A binder for this site on the fasciclin domain-containing protein from Anseongella ginsenosidimutans faces a mixed chemical problem. Greasy side chains sit among acids and exposed backbone, so covering the former risks stripping water from the latter. All structures and binding effects here are model predictions, not experimental findings.

Target: MNRYNKHLKRTAWLLSGLILLAASCSKDEYYMDGGVSDPRFEGSIIEYLDSQPFHFDTLATIVRLAGLEDEFTNDSLTFFAPTDNTIKNTVEILNDLLYSGGKDTIKTLNQVDTLLWRKYLSRYLFEGVFELKDYPQIDFEVKQIYPGQNFYSYDGDVMNVGLIYHDQNGVQYVGYRQLSISFIPDVSRPESNWTTALVASANIRPLNGMVHVLSDDHTFLFDMFNLANELSIVMPDAGSTAEQ

Starting minibinder: SELREIYEKFLERVRDRLEKFLEMEMKRVLRLRGITDPEEIEKVREKYEEKLEEIMEVVEEQFEERLEAEEEAAQ

Backbone model:
């Protein structure tokens, strides 16, 4: 069996984490089928992010820079939340690319054009409130049979969201359920070149919406190289003082 | 030159970081698509290696331009 089928981050949560509590919580969290309790949060989506600063302090800053705080407070939304670790890893690579092009690097998040933050962060954001169980099945081996569903993101990008039914002990589709979210870069070739992130913790329910927390191991903003190109146009040359 | 040594060390760090990043993405694709056949794994690996080399070619060209500009300024 190859090392990918270790699926250890997810399988460890089900099989080797905190045995009794993790198995119980993981099943309830990943298998949200009628009568399973949801984790509720007594605040807005933005208040939820603020309440979890270890995971979301950087993300909450970006939401505010993008001018989305009012939407995250008041609108009925579903948000697929990347963690600060994902953001950090991506910014390190962006800075390598900016530095190689002779540009200022990102030392503070407000150096990035706020319209770029809004453009790319909106790929994680959807109108309406959708639980894990509201999404149709996806199976990446047989997408023609189980394709998930395409949605427009808040800013109009085409995204696919689907519910993966994992196998267990060699039996198909009987294991835990996991959401995937994928960016579809070319709508004229909608089956090609998806960039996919997986949900690690689903169905967090703030007062105004739904939050699904992404695992750390995806490409932040779904299109790091296009973002790097756009940044290289707007960032000042290195050594030019940007006092604004 | 000393500047060239600095750039070459930086290029190696960028390559290492990108390799680790792309390997993580490749492993996710292999797992999601259920690819276990060694020939198919190698085809996927080759695509990610091509992606890495495309990025590094751009980075290397940018550094060569900077070296040329600084050598001209130094006369």
């Amino acid at each position: 069996m190859n090392r990918y089928n270790k699926h250890l981050k997810r399988t460890a949560w089900l099989l080797s984490g905190l045995i009794l509590l993790a198995a119980s919580c993981s099943k309830d969290e990943y298998y949200m089928d009628g009568g399973v309790s949801d984790p509720r949060f007594e605040g807005s989506i933005i208040e939820y992010l603020d309440s979890q600063p270890f995971h979301f302090d950087t993300l909450a800053t970006i939401v505010r820079l993008a001018g989305l705080e009012d939407e995250f407070t008041n609108d009925s939304l579903t948000f697929f939340a990347p963690t600060d670790n994902t953001i950090k890893n991506t910014v390190e690579i962006l800075n390598d690319l900016l530095y190689s092009g002779g540009k200022d690097t990102i030392k503070t998040l407000n150096q990035v054009d706020t319209l770029l933050w809004r453009k790319y962060l909106s790929r994680y954001l959807f109108e309406g409130v959708f639980e894990l169980k509201d999404y149709p099945q996806i199976d990446f081996e047989v997408k023609q049979i189980y394709p998930g569903q395409n949605f427009y993101s808040y800013d109009g990008d085409v995204m696919n969201v689907g519910l993966i039914y994992h196998d267990q002990n060699g039996v198909q589709y009987v294991g835990y359920r996991q959401l995937s979210i994928s960016f579809i870069p070319d709508v004229s070739r909608p089956e090609s070149n998806w960039t996919t992130a997986l949900v690690a913790s689903a169905n967090i329910r703030p007062l105004n919406g739904m939050v699904h927390v992404l695992s750390d191991d995806h490409t932040f903003l779904f299109d790091m190289f296009n973002l790097a190109n756009e940044l290289s146009i707007v960032m000042p040359d290195a050594g030019s003082t940007a006092e604004q | 030159s000393e500047l060239r040594e600095i750039y070459e060390k930086f290029l190696e760090r960028v390559r290492d970081r990108l390799e680790k990043f792309l390997e993580m993405e490749m492993k996710r694709v292999l797992r999601l698509r259920g690819i276990t056949d060694p020939e198919e794994i190698e085809k996927v690996r080759e695509k990610y290696e091509e992606k890495l080399e495309e990025i590094m070619e751009v980075v290397e060209e940018q550094f060569e331009e900077r070296l040329e500009a600084e050598e001209e300024a130094a006369q």

Residues numbered up to 75 are the binder's, and higher numbers are the target's. Each mutant is compared with the parent sequence, the best design so far.

## F10E and R66K

F10, in the binder's first helix, rests on target D96 and Y99. R66, in the second, hydrogen-bonds to the Y99 backbone. Together, F10E and R66K are predicted to hurt binding. K66 keeps the bond, but E10 finds no steady partner. Swapping a ring for an acid near D96 may be the cost.

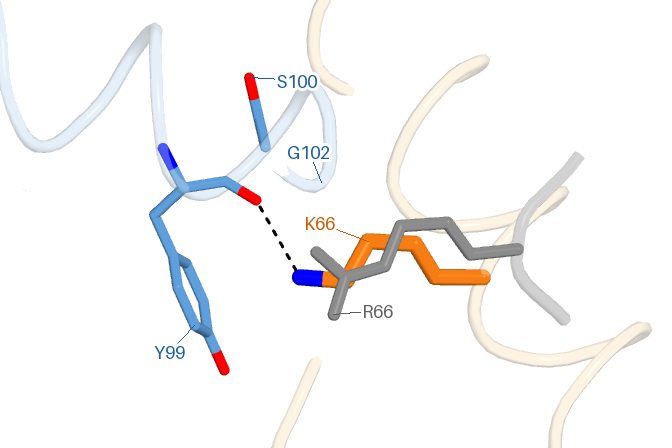
R66K near target Y99, S100 and G102, with the old side chain gray, the new one orange and the target blue. These views use one predicted model apiece and draw its polar contacts as dashes; the text goes by what most predictions agree on, which may be fewer bonds.

## R17I

R17 lies against E92 and I93 on a target helix and forms a salt bridge with D96. When R17I is introduced, predicted binding weakens sharply. The mutant has no reliable placement, probably because isoleucine offers D96 no polar partner.

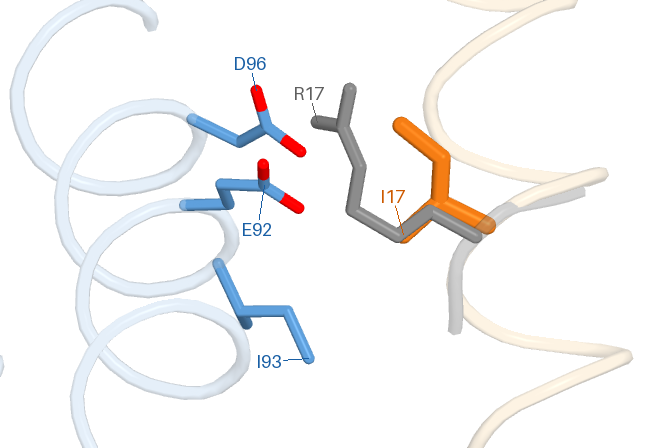
R17I, laid onto the parent's pose, near target E92, I93 and D96.

## R28Q

R28, in the first helix, touches target L198 and grips D217 through a salt bridge and a backbone hydrogen bond. R28Q stabilizes the modelled complex and is carried forward. Q28 only grazes T196, L198 and D217, so the contacts do not explain the gain.

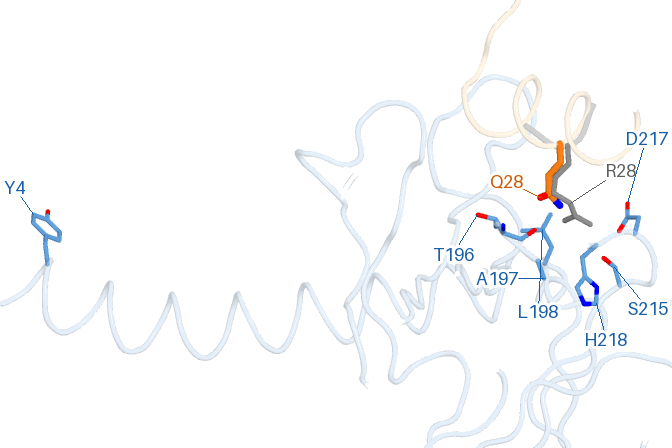
R28Q near target T196, L198 and D217.

## L32H and Q62N

L32 covers target F140 and T196, while Q62, in the second helix, hydrogen-bonds to S100 and touches G101. L32H with Q62N appears to impair predicted binding severely. N62 keeps those contacts, but H32 touches L198 instead, and binder K51 leaves F225. Histidine may be too polar to replace leucine here, though either mutation could contribute.

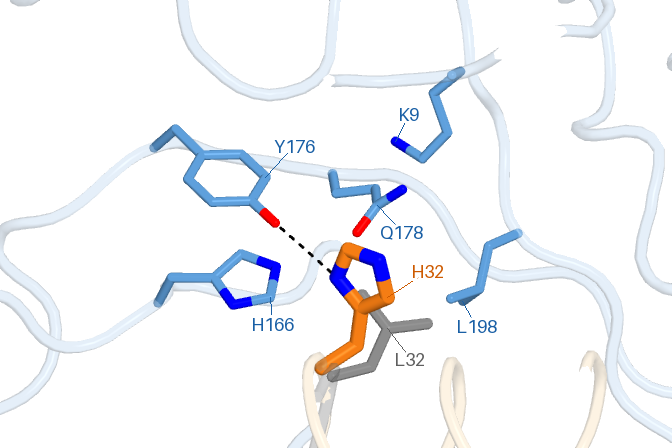
L32H near target H166, Y176 and L198, with the parent laid onto the new pose.

## R66E

R66 bonds to the Y99 backbone and now also touches target G102. With R66E, predicted target engagement falls far below the parent's. The binder shifts, and E66 merely brushes S100 through G102. A carboxylate cannot donate a hydrogen bond to a backbone carbonyl, which likely matters here.

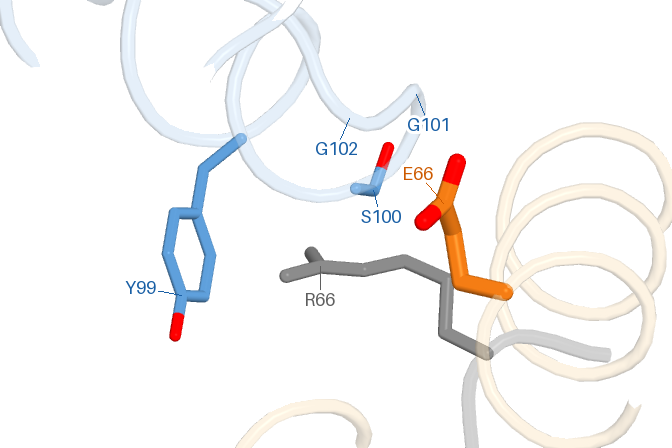
R66E near target Y99, S100, G101 and G102.

## F10H and M24R

Consider F10H with M24R. F10 rests on D96 and Y99, and M24, in the first helix, on target D217 and H218. The pair leaves predicted binding about the same. H10 still meets Y99, suggesting that a smaller ring suffices, while R24 hardly reaches its neighbors.

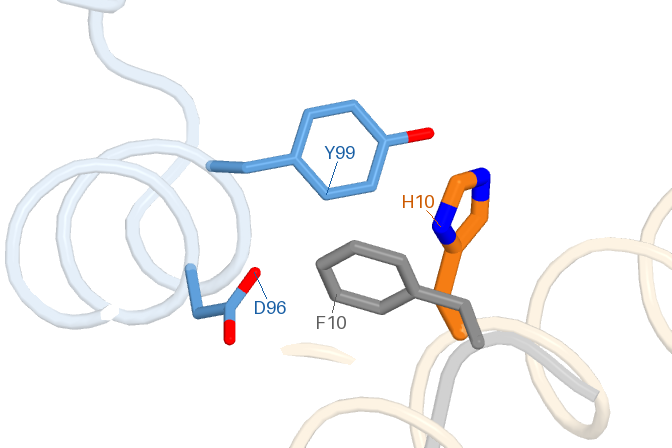
F10H near target D96 and Y99.

## R33Q and Q62W

R33, in the first helix, skims target loop residues F140 and E141, and Q62 bonds to S100. When R33Q and Q62W are introduced, predicted binding drops steeply. Q33 stays peripheral. W62 reaches L97 but loses the hydrogen bond, and binder R17 loses a salt bridge to E92. The bulky ring may fit poorly, though it is not tested alone.

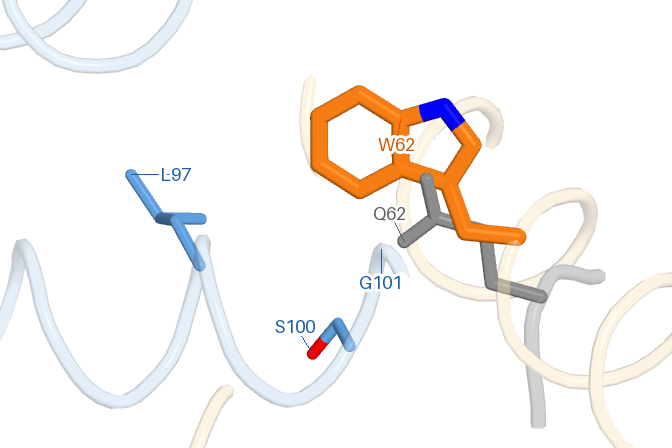
Q62W near target L97, S100 and G101.

## F21Y and M24R

F21, in the first helix, sits against target I93, T219 and M224, and M24 against D217 and H218. F21Y with M24R leaves the modelled complex about as stable. Y21 adds contact with F225 and a hydrogen bond to T219, while R24 touches only D217. The new bond may simply replace one made with water.

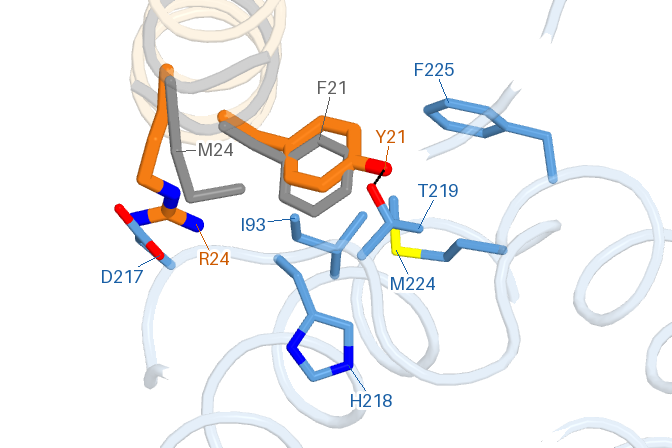
F21Y and M24R near target I93, D217, T219, M224 and F225.

## F10H and R33Y

F10 contacts D96 and Y99, while R33 scarcely reaches F140 and E141. F10H with R33Y appears to improve predicted binding, and both join the parent sequence. H10 keeps both neighbors and bonds to the D96 backbone. Y33 lies against F140 and bonds to target K143, and binder F21 gains F225. Tyrosine plausibly suits a loop offering both a ring and an amine, but the credit cannot be divided.

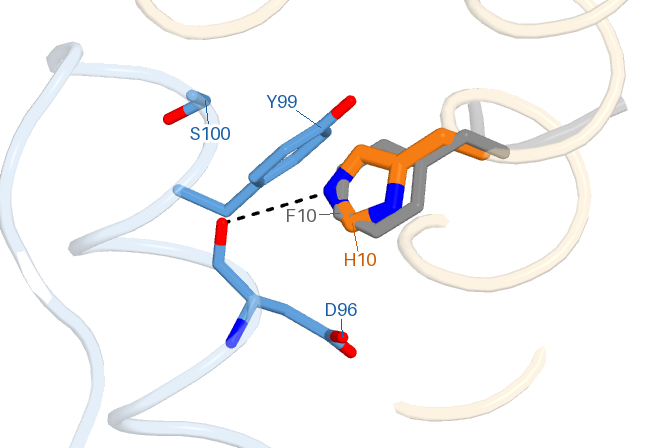
F10H near target D96, Y99 and S100.

## R17H and L22F

R17 now bridges both E92 and D96 and touches I93, while L22, in the first helix, has no steady partner. With R17H and L22F, predicted engagement rises, and both are kept. H17 hydrogen-bonds to D96 and F22 meets F225. Elsewhere, L32 regains L198 and H10 lets go of D96. The pair may work by adding aromatic packing while still satisfying the acid.

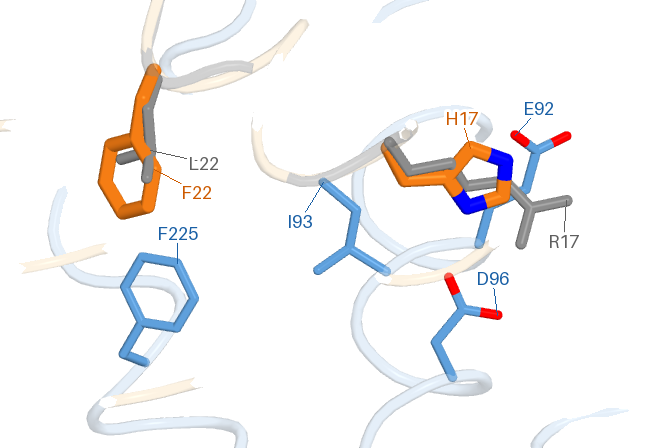
R17H and L22F near target E92, I93, D96 and F225.

## L18A and F21Y

Next comes L18A with F21Y. L18, in the first helix, touches F225, and F21 touches I93, M224 and F225. The pair is predicted to hurt binding badly. A18 only grazes I93, and Y21 trades F225 for backbone bonds to target N89 and T90. Since tyrosine was tolerated earlier, the lost leucine bulk is the likelier cause.

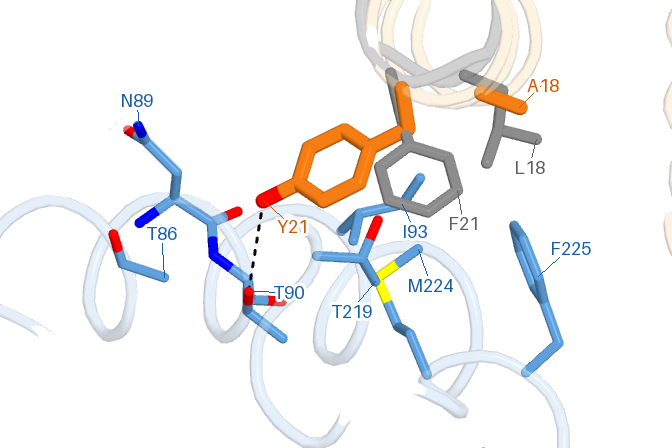
L18A and F21Y near target N89, T90, I93 and F225.

## V14Y and V59I

V14, in the first helix, rests on D96, and V59, in the second, on S100. When V14Y and V59I are introduced, predicted binding is much weaker. Both reach L97, but Q62 loses S100 and binder F63 loses Y99. The extra bulk may pry the second helix away.

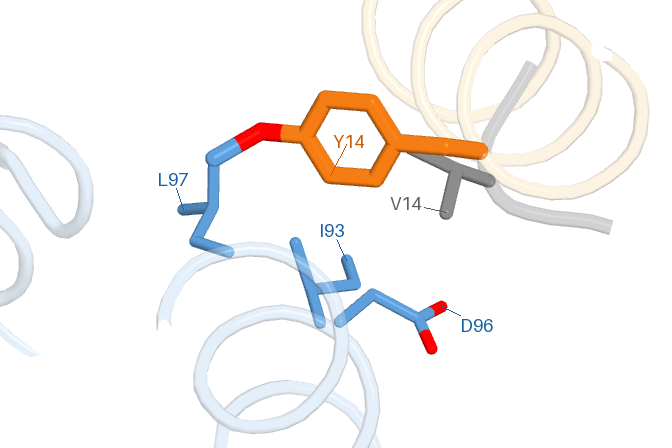
V14Y near target I93, D96 and L97.

## F21Y

F21 sits against I93, M224 and F225. F21Y alone leaves the modelled complex essentially as stable. Y21 keeps all three and bonds to T219, while L32 loses L198. The hydroxyl seems optional, which strengthens the case against L18A.

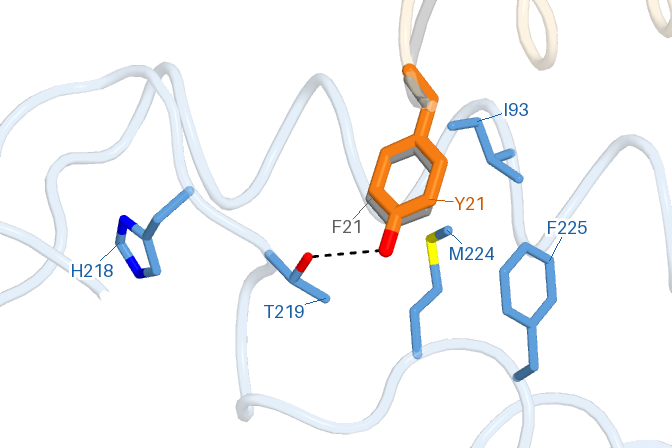
F21Y near target I93, T219, M224 and F225.

## I6K

I6, early in the first helix, only brushes Y99. I6K appears to have little effect on predicted binding. The binder shifts, but K6 remains just as marginal, suggesting this position contributes little.

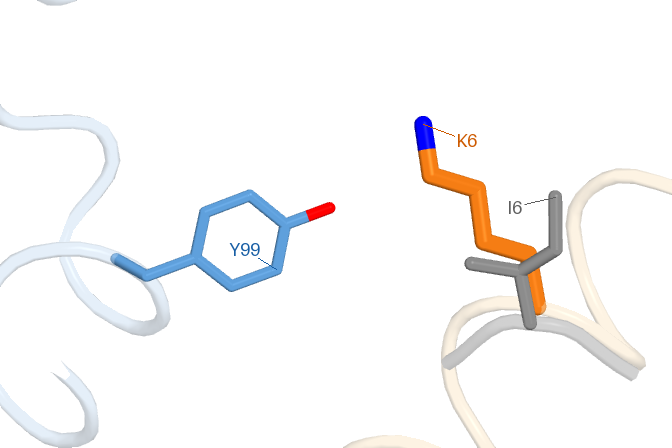
I6K near target Y99.

## L32A and Q62E

L32 covers F140, T196 and L198, and Q62 bonds to S100 beside G101. With L32A and Q62E, predicted engagement is greatly reduced. The mutant settles into no dependable arrangement. Uncovering a greasy patch or placing a charge against S100 could each be responsible.

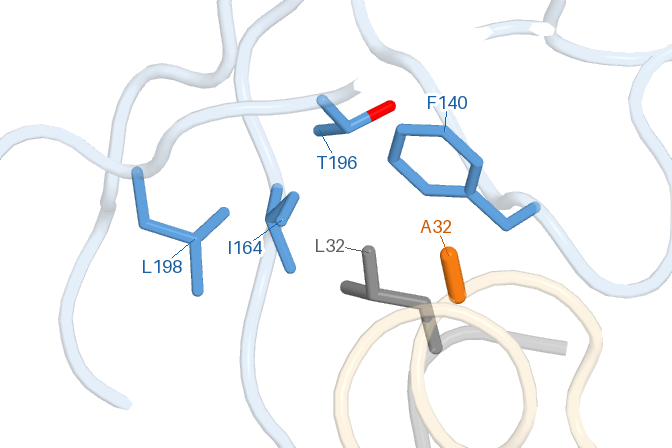
L32A, laid onto the parent's pose, near target F140, I164, T196 and L198.

## H17A and R66M

Take H17A with R66M. H17 bonds to D96, while R66 bonds to the Y99 backbone and touches G102. The pair is predicted to hurt binding greatly. A17 barely reaches D96, and M66 keeps only G102. Neither side chain can donate a hydrogen bond, a likely explanation that fits R17I and R66E too.

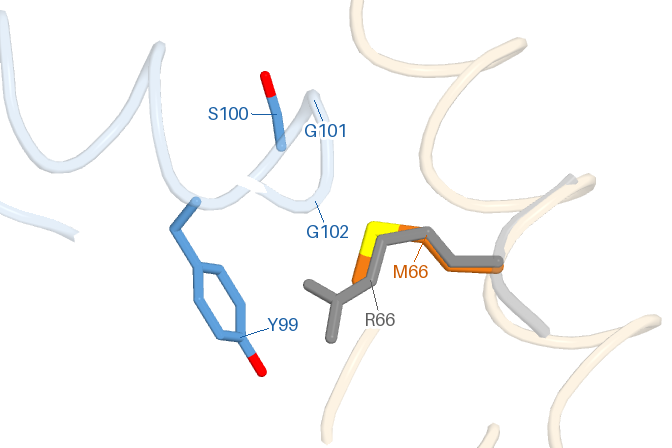
R66M near target Y99, S100, G101 and G102.

## V14Y and R66K

V14 rests on D96, and R66 holds the Y99 backbone and G102. When V14Y and R66K are introduced, predicted binding weakens markedly. The binder shifts, with Y14 on L97 and S100 and K66 forming a salt bridge to target D237. F21 loses I93, L32 loses L198, and Q62 loses its S100 bond. Crowding by tyrosine is plausible, but neither mutation is isolated.

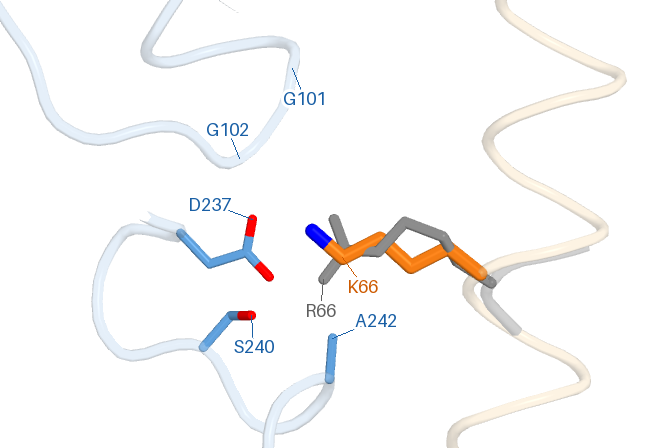
R66K near target G101, G102 and D237, with the parent laid onto the new pose.

## The resulting design

The best design carries F10H, R17H, L22F, R28Q and R33Y. It is predicted to bind far better than the start, with a confidently modelled interface.

Final sequence: SELREIYEKHLERVRDHLEKFFEMEMKQVLRLYGITDPEEIEKVREKYEEKLEEIMEVVEEQFEERLEAEEEAAQ

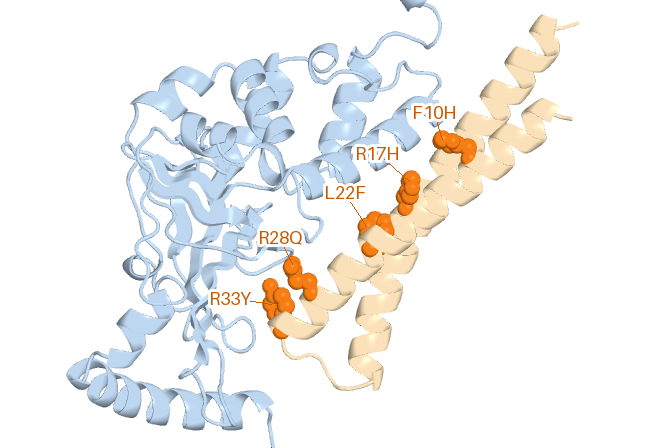
The final complex, with the target pale blue, the binder pale orange and the changed side chains as orange spheres.

The predictions favor substantial hydrophobic side chains around target I93, M224 and F225: leucine at binder position 18 and aromatic rings at 21 and 22. They also favor leucine at 32, over F140, T196 and L198, with tyrosine at 33 reaching F140 and K143.

Along the target helix bearing D96, they favor a hydrogen-bond donor at 17, a ring at 10 against Y99, compact valines at 14 and 59, glutamine at 62 for S100, and arginine at 66 for the Y99 backbone. At 28, glutamine is preferred to a salt-bridging arginine, while positions 6 and 24 look tolerant.

The clearest changes to avoid are isoleucine at 17 and an acid at 66. Paired mutations also argue, less directly, against shrinking 18 or 32, enlarging 14 or 62, and placing an acid at 10.